Designing a minibinder against a pterin diphosphokinase from Oceanospirillaceae

An exposed strand edge flanked by acidic loops poses an awkward chemical problem. Its backbone groups and carboxylates are already satisfied by water, and a binder must replace the hydrogen bonds it displaces while covering the leucine, tryptophan and proline nearby. The site considered here belongs to 2-amino-4-hydroxy-6-hydroxymethyldihydropteridine diphosphokinase, an enzyme of folate biosynthesis. All structures are computed, and every statement about binding rests on prediction rather than measurement.

Target sequence: MSQRIFLGLGSNIDAERHLRQGIDTLAQRYRLIQESPWYASPAVGFDGPEFINLVVVIEASDSPAALAKALKQIEFDFGRPKNASKYSSRALDIDILLIDDLCGSWPTDYGTLTLPRDDIWRYAFVLRPLLDIAPHAHCPLRQQPLSLDWPALSEQPLRQLTPAWQPCSAQA

Starting binder, 82 residues: MRPGERVLARKDYRYTIDGKTVEGALLKVEGRREFLEVTVRMPSGETFSFSISLRTLERLGFSADADQAEFRRVISRYVLGV

In silico complex, binder last:
Amino acid sequence: MSQRIFLGLGSNIDAERHLRQGIDTLAQRYRLIQESPWYASPAVGFDGPEFINLVVVIEASDSPAALAKALKQIEFDFGRPKNASKYSSRALDIDILLIDDLCGSWPTDYGTLTLPRDDIWRYAFVLRPLLDIAPHAHCPLRQQPLSLDWPALSEQPLRQLTPAWQPCSAQA
Amino acid sequence: MRPGERVLARKDYRYTIDGKTVEGALLKVEGRREFLEVTVRMPSGETFSFSISLRTLERLGFSADADQAEFRRVISRYVLGV
Repeated sequence: MSQRIFLGLGSNIDAERHLRQGIDTLAQRYRLIQESPWYASPAVGFDGPEFINLVVVIEASDSPAALAKALKQIEFDFGRPKNASKYSSRALDIDILLIDDLCGSWPTDYGTLTLPRDDIWRYAFVLRPLLDIAPHAHCPLRQQPLSLDWPALSEQPLRQLTPAWQPCSAQA
Repeated sequence: MRPGERVLARKDYRYTIDGKTVEGALLKVEGRREFLEVTVRMPSGETFSFSISLRTLERLGFSADADQAEFRRVISRYVLGV
């Protein structure tokens, strides 16, 4: 049996290319189920290029710690510049947002993994793409629909870059 | 479990693996579907905890009447990765 895993992807360095390559890499290792629209937003907490963010859904059977390790290795591979010394080490960020309805904290080789990730109800650039592909998602920690968090985040700056992607169930 | 929630039924689980103590409680709480709370105590004495709904657990082969062996098998394999 496999678990449904929501991943937040982000980049602010050659973002369209790195995000496409990151999604392709994930699809080679895992069954890619859904990909949200892509969104641009200002960098939070520093001066820098706009971030592009999206959410994908994969199916995998990895434990939370094993998944965190695999995803960290992918980030690390993207953090090494290809002959371009001006690129930052943050060419690709991959955050685990949800693993089914698991709720708690797990030690990993790269720090504590906490699920659900609280960025979901803190940042529009996480919540908006998540709700686009899972409008009825339920928060396992707060025991309420995630859509209830949107009004509080709706004023954060966010610009949709790709057309809205229809969920598979809506096209059936 | 959140403060103020009323427990209607509870089934307890416990095993050890690699020096870790794993304790679980399958809880039926008023107004919620059944869920499992798990606490793992590391050999160092540090702990971590998590919960997972019975609906998700059933997809992993864990049932409401699961015995200790089924608890050990499911939690070790899908959450602890051993």

In the starting model, the binder's fourth strand pairs with the target's backbone at Cys103 and Ser105, while its first helix faces the target's Asp100 and Asp101. Each variant is made from, and compared with, the working design, meaning the best so far. Changed residues always belong to the binder.

(1) Arg32Phe and Arg59Leu replace a loop arginine resting on the target's Gln143 and a first-helix arginine that forms a salt bridge with Asp100 and a hydrogen bond to the Ser2 backbone. The predicted loss is large, and no reliable pose emerges. Leucine can supply neither polar interaction, although either change could be responsible.

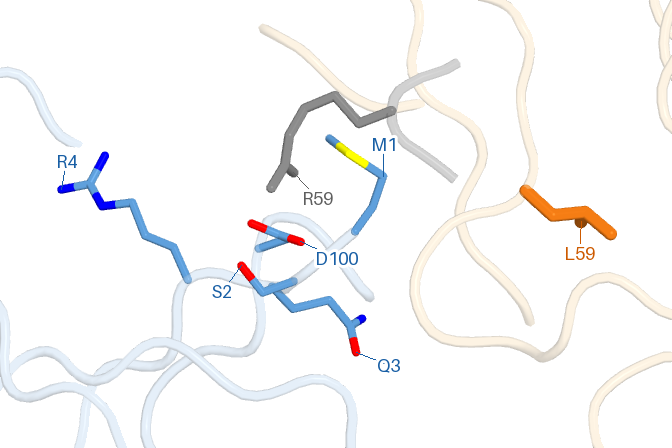
Arg59Leu, laid onto the earlier pose near the target's Ser2 and Asp100, with the old side chain gray, the new one orange and target residues blue. Throughout, dashed lines are the polar contacts of just the one model drawn; the text goes by what most predictions agree on, which may be fewer bonds.

(2) Ser49Ala and Phe50His alter the fourth strand, where the serine pairs through its backbone with the target's Ser105 and the phenylalanine lies against Trp106. Computed binding goes down sharply, leaving the pose uncertain. Alanine retains the backbone groups, so suspicion falls on the polar histidine, a poorer cover for tryptophan.

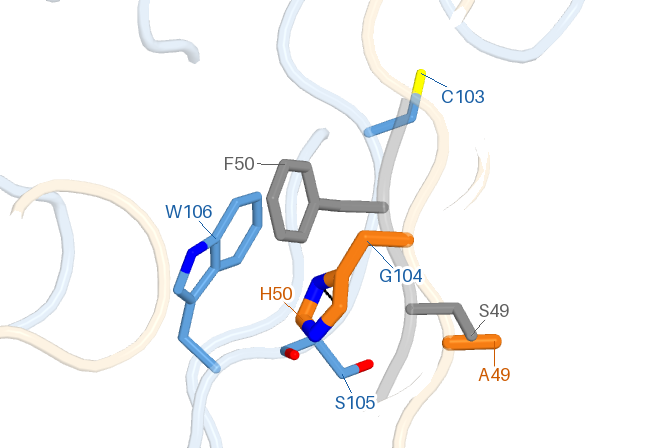
Ser49Ala and Phe50His beside the target's Cys103 to Trp106.

(3) Thr56Ala accompanies Arg59Lys in the first helix. The threonine touches the target's Asp100 and hydrogen-bonds to Asp101; the arginine links Asp100 and Ser2. The variant scores below the working design and cannot be placed reliably. Positive charge survives, but losing the hydroxyl or the guanidinium's bonding geometry may matter.

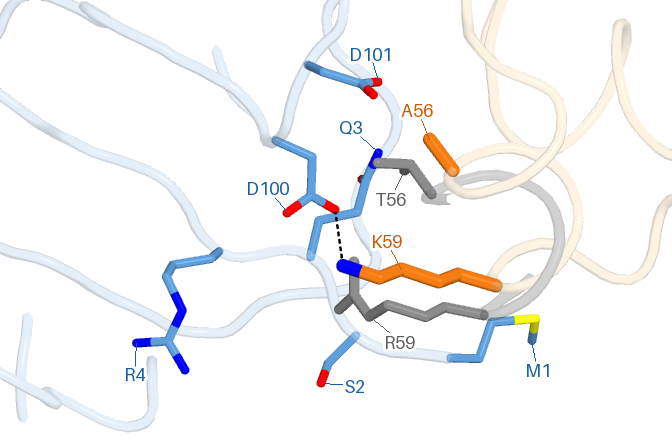
Thr56Ala and Arg59Lys near the target's Ser2, Asp100 and Asp101.

(4) Val79Lys changes a second-helix residue that leans on the target's Trp106. Computed binding holds about level, and the change is not kept. The lysine lies against Ser63 instead. The binder's Phe50 and Leu80 reach Leu102 and its Glu46 reaches Pro107, while Arg59 releases Ser2; these shifts may offset one another.

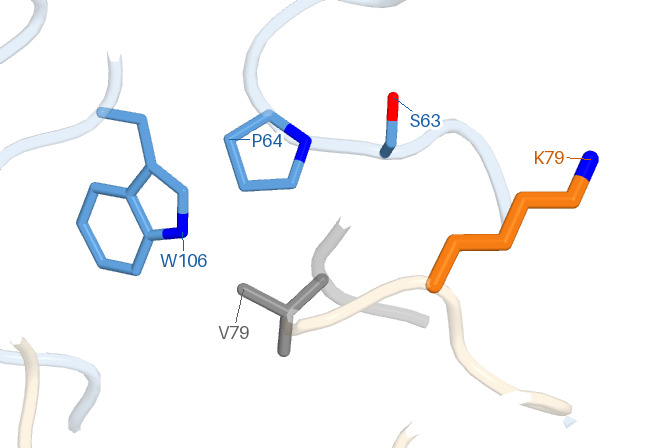
Val79Lys with the target's Ser63, Pro64 and Trp106.

(5) Ser51Arg and Thr56Ser affect a strand residue backbone-bonded to the target's Cys103 and the helix residue facing Asp100 and Asp101. Together they are predicted to diminish binding greatly, and no dependable pose results. A long arginine might crowd the paired strands, but this variant alone cannot separate the changes.

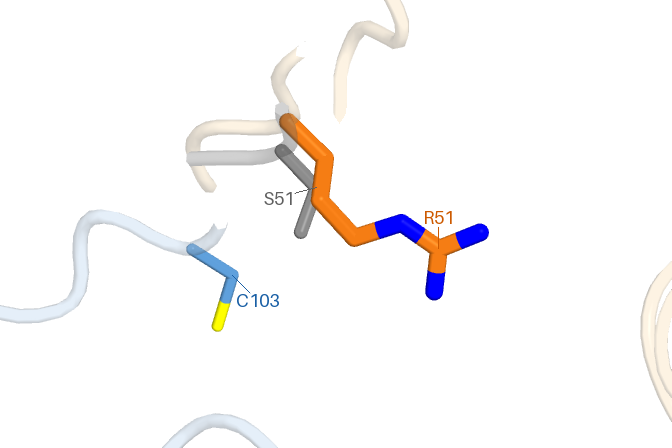
Ser51Arg next to the target's Cys103.

(6) Arg59Trp replaces the partner of the target's Asp100 and Ser2, while Tyr78Ala trims a second-helix ring that only grazes Met1, Gln3 and Ser61 to Pro64. The variant scores far below the working design, with its placement unresolved. The missing salt bridge is a plausible cause, though the tyrosine could also support the fold.

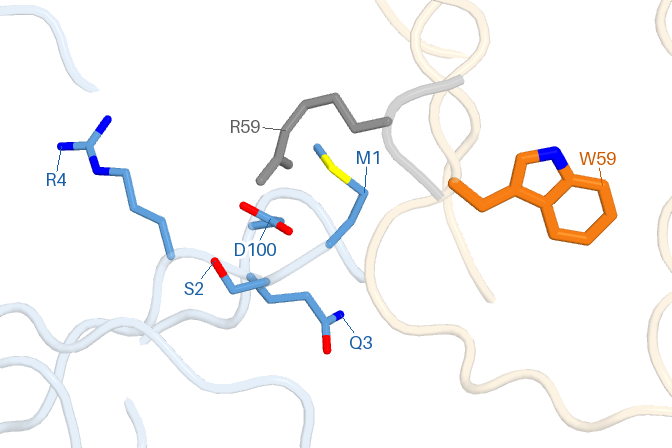
Arg59Trp, superimposed on the earlier pose beside the target's Met1 to Arg4 and Asp100.

(7) Thr56Ser, now alone, removes a methyl group from the residue touching the target's Asp100 and bonding to Asp101. Computed binding goes up, and this becomes the working design. Serine preserves both interactions, while the binder's Leu60 gains contact with Gln3 and its Tyr78 with Ser61. The smaller side chain may let the helices settle closer. The result also implicates Ser51Arg in the loss of variant 5.

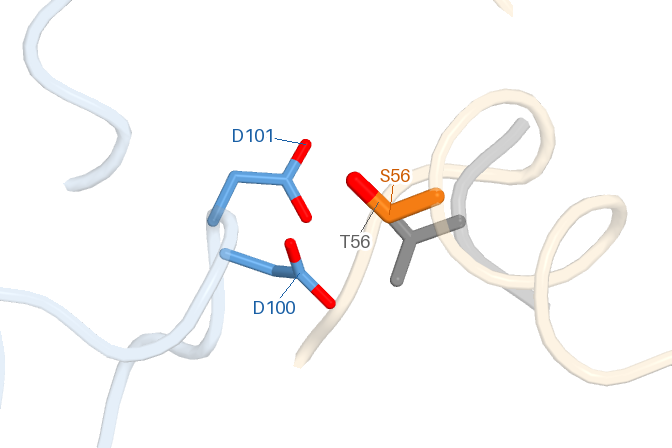
Thr56Ser facing the target's Asp100 and Asp101.

(8) Leu60Glu changes a first-helix residue lying against the target's Ser2 and Gln3, and Leu80Phe a second-helix residue that brushes Ser63. A large predicted loss follows. The pose shifts: the glutamate meets Met1, the phenylalanine still only skims Ser63, and the binder's Ser53 loses its backbone bond to Asp101. The binder's Arg33 takes over from Arg2 around Gln143. Added negative charge near the target's aspartates may be unfavorable, though the bulkier ring could contribute.

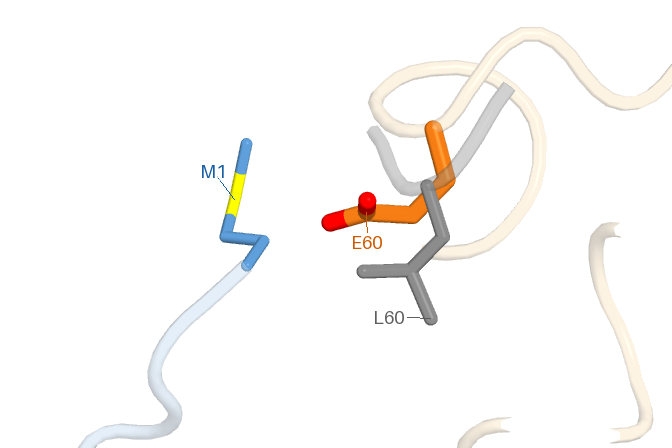
Leu60Glu near the target's Met1, with the old binder laid onto the new pose.

(9) Val7Ile enlarges a first-strand residue with no lasting target contact. It is predicted to diminish binding. Isoleucine also stays clear of the target, yet the binder's Arg2 and Arg59 lose their bonds to the backbones of Arg142 and Ser2, respectively. The effect is presumably indirect, through the binder's own packing.

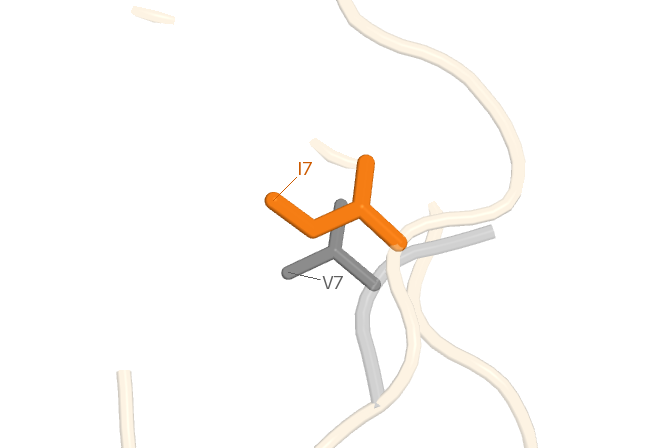
Val7Ile, with no target residue near enough to be drawn.

(10) Arg59Glu reverses the charge of the residue that engages the target's Asp100 and Ser2. Computed binding goes down steeply, and no trustworthy pose is found. Repulsion probably replaces the salt bridge. This single change supports a role for arginine that the paired changes to leucine, lysine and tryptophan could only suggest.

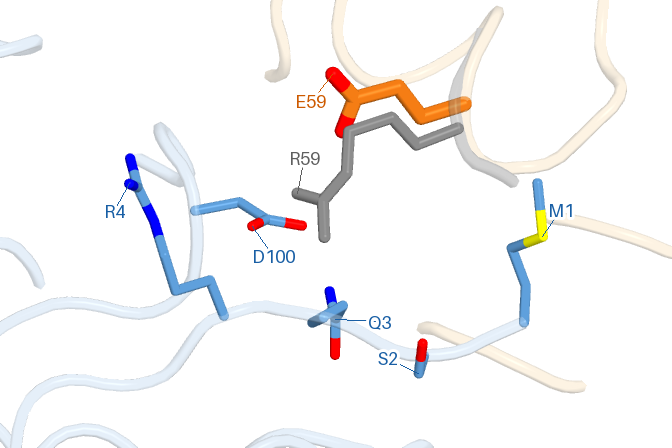
Arg59Glu beside the target's Met1 to Arg4 and Asp100.

(11) Phe48Met and Leu60Met replace a fourth-strand ring covering the target's Ser105, Trp106 and Pro107, and the leucine against Ser2 and Gln3. The pair scores far below the working design, without a credible pose. Both positions remain nonpolar, so shape or flexibility may be at issue, but neither change is isolated.

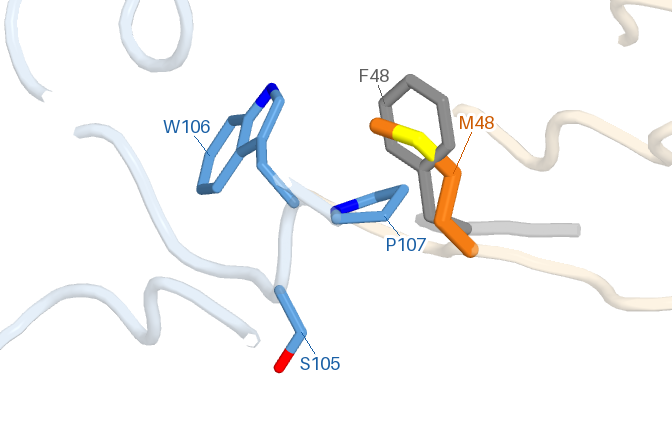
Phe48Met by the target's Ser105, Trp106 and Pro107.

(12) Ala9Arg changes a first-strand position without steady target contact, and Gly81Ala a loop residue that scarcely reaches the target's Ser63. The result is a predicted gain, and both are carried forward. Arg9 makes no stable contact, whereas Ala81 rests on Ala66. The binder's Tyr78 gains Pro64 and Leu102, its Leu60 trades Gln3 for Met1, and its Arg2 leaves Arg142 and Gln143. The new methyl group offers a plausible explanation, though an indirect contribution from arginine remains possible.

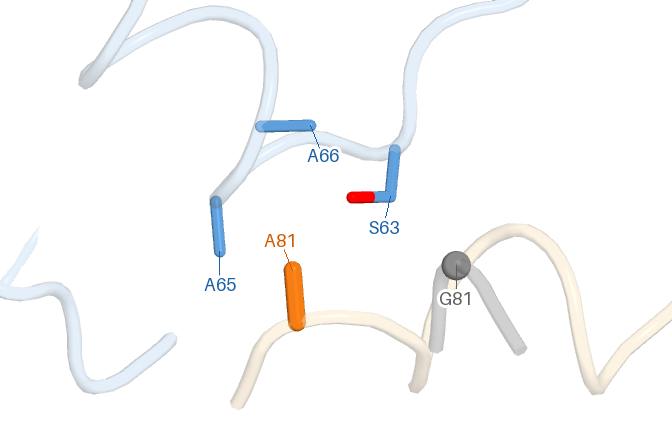
Gly81Ala near the target's Ser63, Ala65 and Ala66, with the old binder superimposed on the new pose.

(13) Phe50Tyr and Leu60Tyr replace residues that now contact the target's Leu102 and Trp106, and its Met1, respectively. They are predicted to diminish binding severely, and the pose becomes uncertain. As with histidine earlier, a polar group at position 50 may suit its nonpolar neighbors poorly; alternatively, position 60 may lack room for a ring.

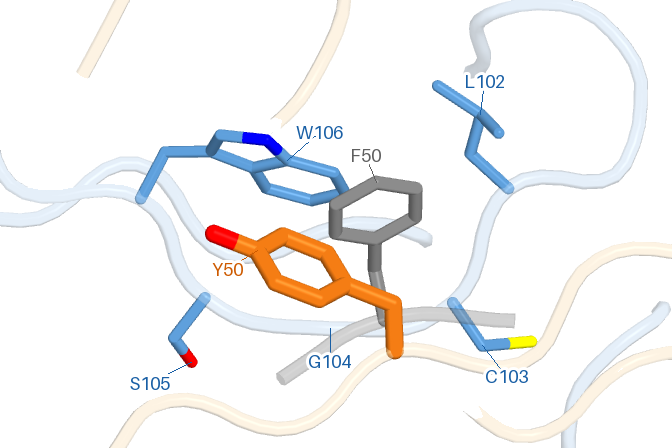
Phe50Tyr alongside the target's Leu102 to Trp106.

(14) Lys11Tyr alters a first-strand residue with no persistent target contact, while Phe48Tyr adds a hydroxyl to the ring over the target's Ser105 to Pro107. Computed binding goes down. Tyr11 remains unengaged, and Tyr48 keeps Trp106 and Pro107 but loses Ser105. The binder's Met42 replaces Val82 at Pro107, and its Arg33 reaches Gln143. Leaving Ser105 may be costly, though the evidence does not single it out.

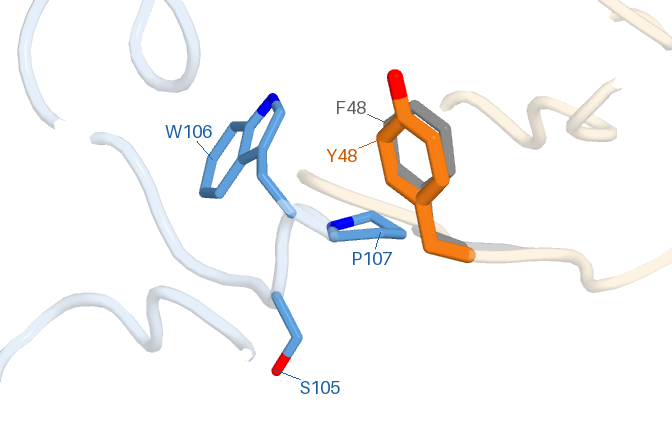
Phe48Tyr with the target's Ser105, Trp106 and Pro107.

(15) Ile52Thr changes a fourth-strand residue lying on the target's Leu102, and Val79Phe a residue that by now has no steady contact. The pair is predicted to boost binding and becomes the working design. Thr52 retains Leu102 and adds a hydrogen bond to Asp101, while Phe79 covers Leu102 and bonds through its backbone to Trp106. The binder's Ala81 gains a backbone bond to Ser63, its Leu60 regains Gln3, and its Tyr78 exchanges Pro64, Leu102 and Trp106 for Ser61. A hydroxyl beside a carboxylate and a ring beside leucine are both sensible matches, so either or both may account for the gain.

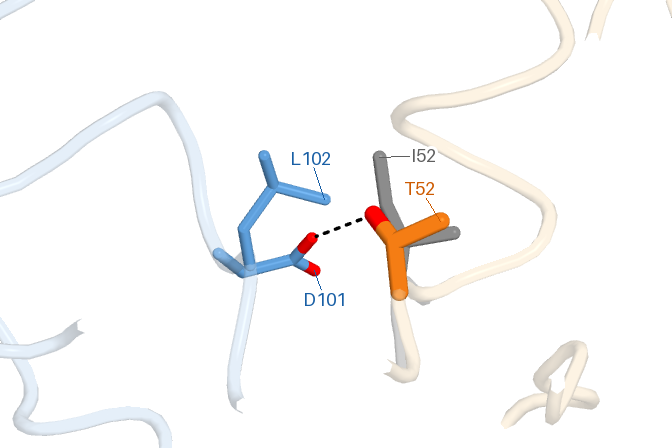
Ile52Thr beside the target's Asp101 and Leu102.

(16) Phe48His and Ser53Arg replace the ring over the target's Ser105 to Pro107 and a strand serine that bonds to Asp101 through both backbone and side chain. The predicted loss is large. His48 touches only Pro107, and Arg53 keeps the backbone bond but merely leans on Asp101 with its side chain. Opposite charge apparently cannot make up for the lost hydroxyl, the reduced coverage, or both.

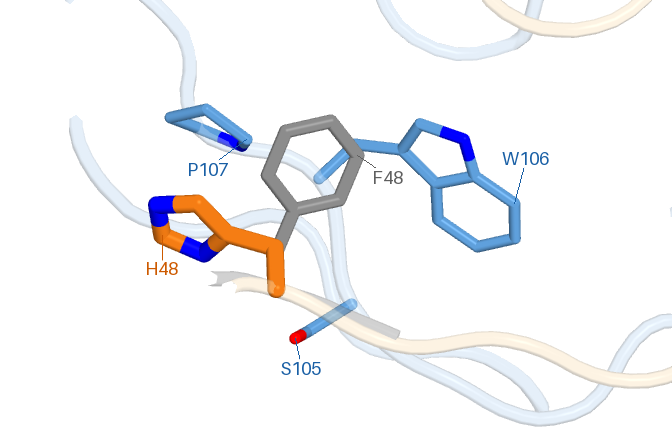
Phe48His near the target's Ser105, Trp106 and Pro107.

(17) Arg32Thr shortens a loop residue that now only brushes the target's Gln143, and Phe48Thr removes the ring from Ser105 to Pro107. The variant scores about level with the working design and is not adopted. Thr32 has no steady contact, while Thr48 hydrogen-bonds to the Ser105 backbone. That bond may compensate for lost packing, suggesting that a ring is not essential here.

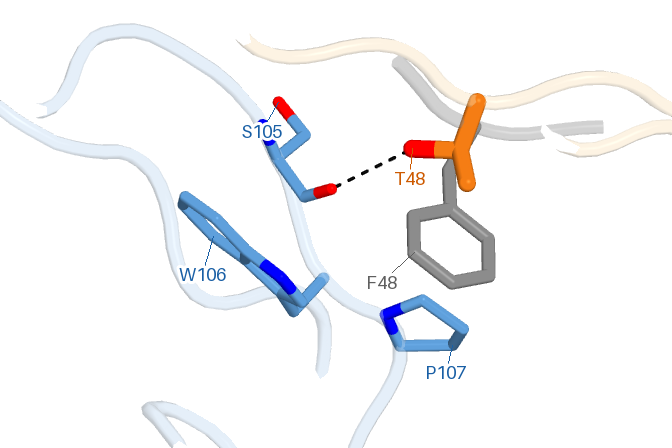
Phe48Thr next to the target's Ser105, Trp106 and Pro107.

The best design overall is variant 15, carrying Ala9Arg, Ile52Thr, Thr56Ser, Val79Phe and Gly81Ala. It scores far above the starting binder, and its interface is predicted with confidence.

Final sequence: MRPGERVLRRKDYRYTIDGKTVEGALLKVEGRREFLEVTVRMPSGETFSFSTSLRSLERLGFSADADQAEFRRVISRYFLAV

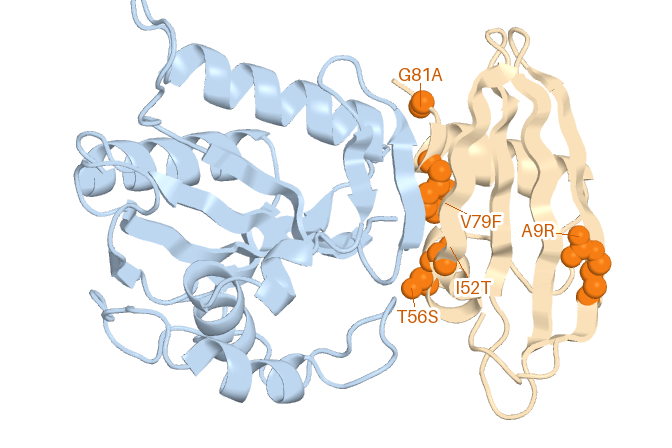
The final complex, with the target pale blue, the binder pale orange and side chains that differ from the start as orange spheres.

The predictions favor a binder whose positions 49 and 51 pair through the backbone with the target's Ser105 and Cys103, with a small side chain at 51. They favor compact hydroxyl residues at 52, 53 and 56 around Asp101, and arginine at 59 opposite Asp100. Nonpolar cover comes from Phe50 on Trp106, Phe79 on Leu102 and Leu60 along the target's amino terminus, with Tyr78 and Ala81 meeting Ser61 and Ser63. Position 48 appears to accept phenylalanine or threonine, both of which engage Ser105.

The predictions argue most directly against negative charge at 59, and against enlarging Val7 even though it lies off the interface. On the weaker evidence of paired changes, they also discourage arginine at 51 or 53, polar rings at 48 or 50, and replacement of Leu60.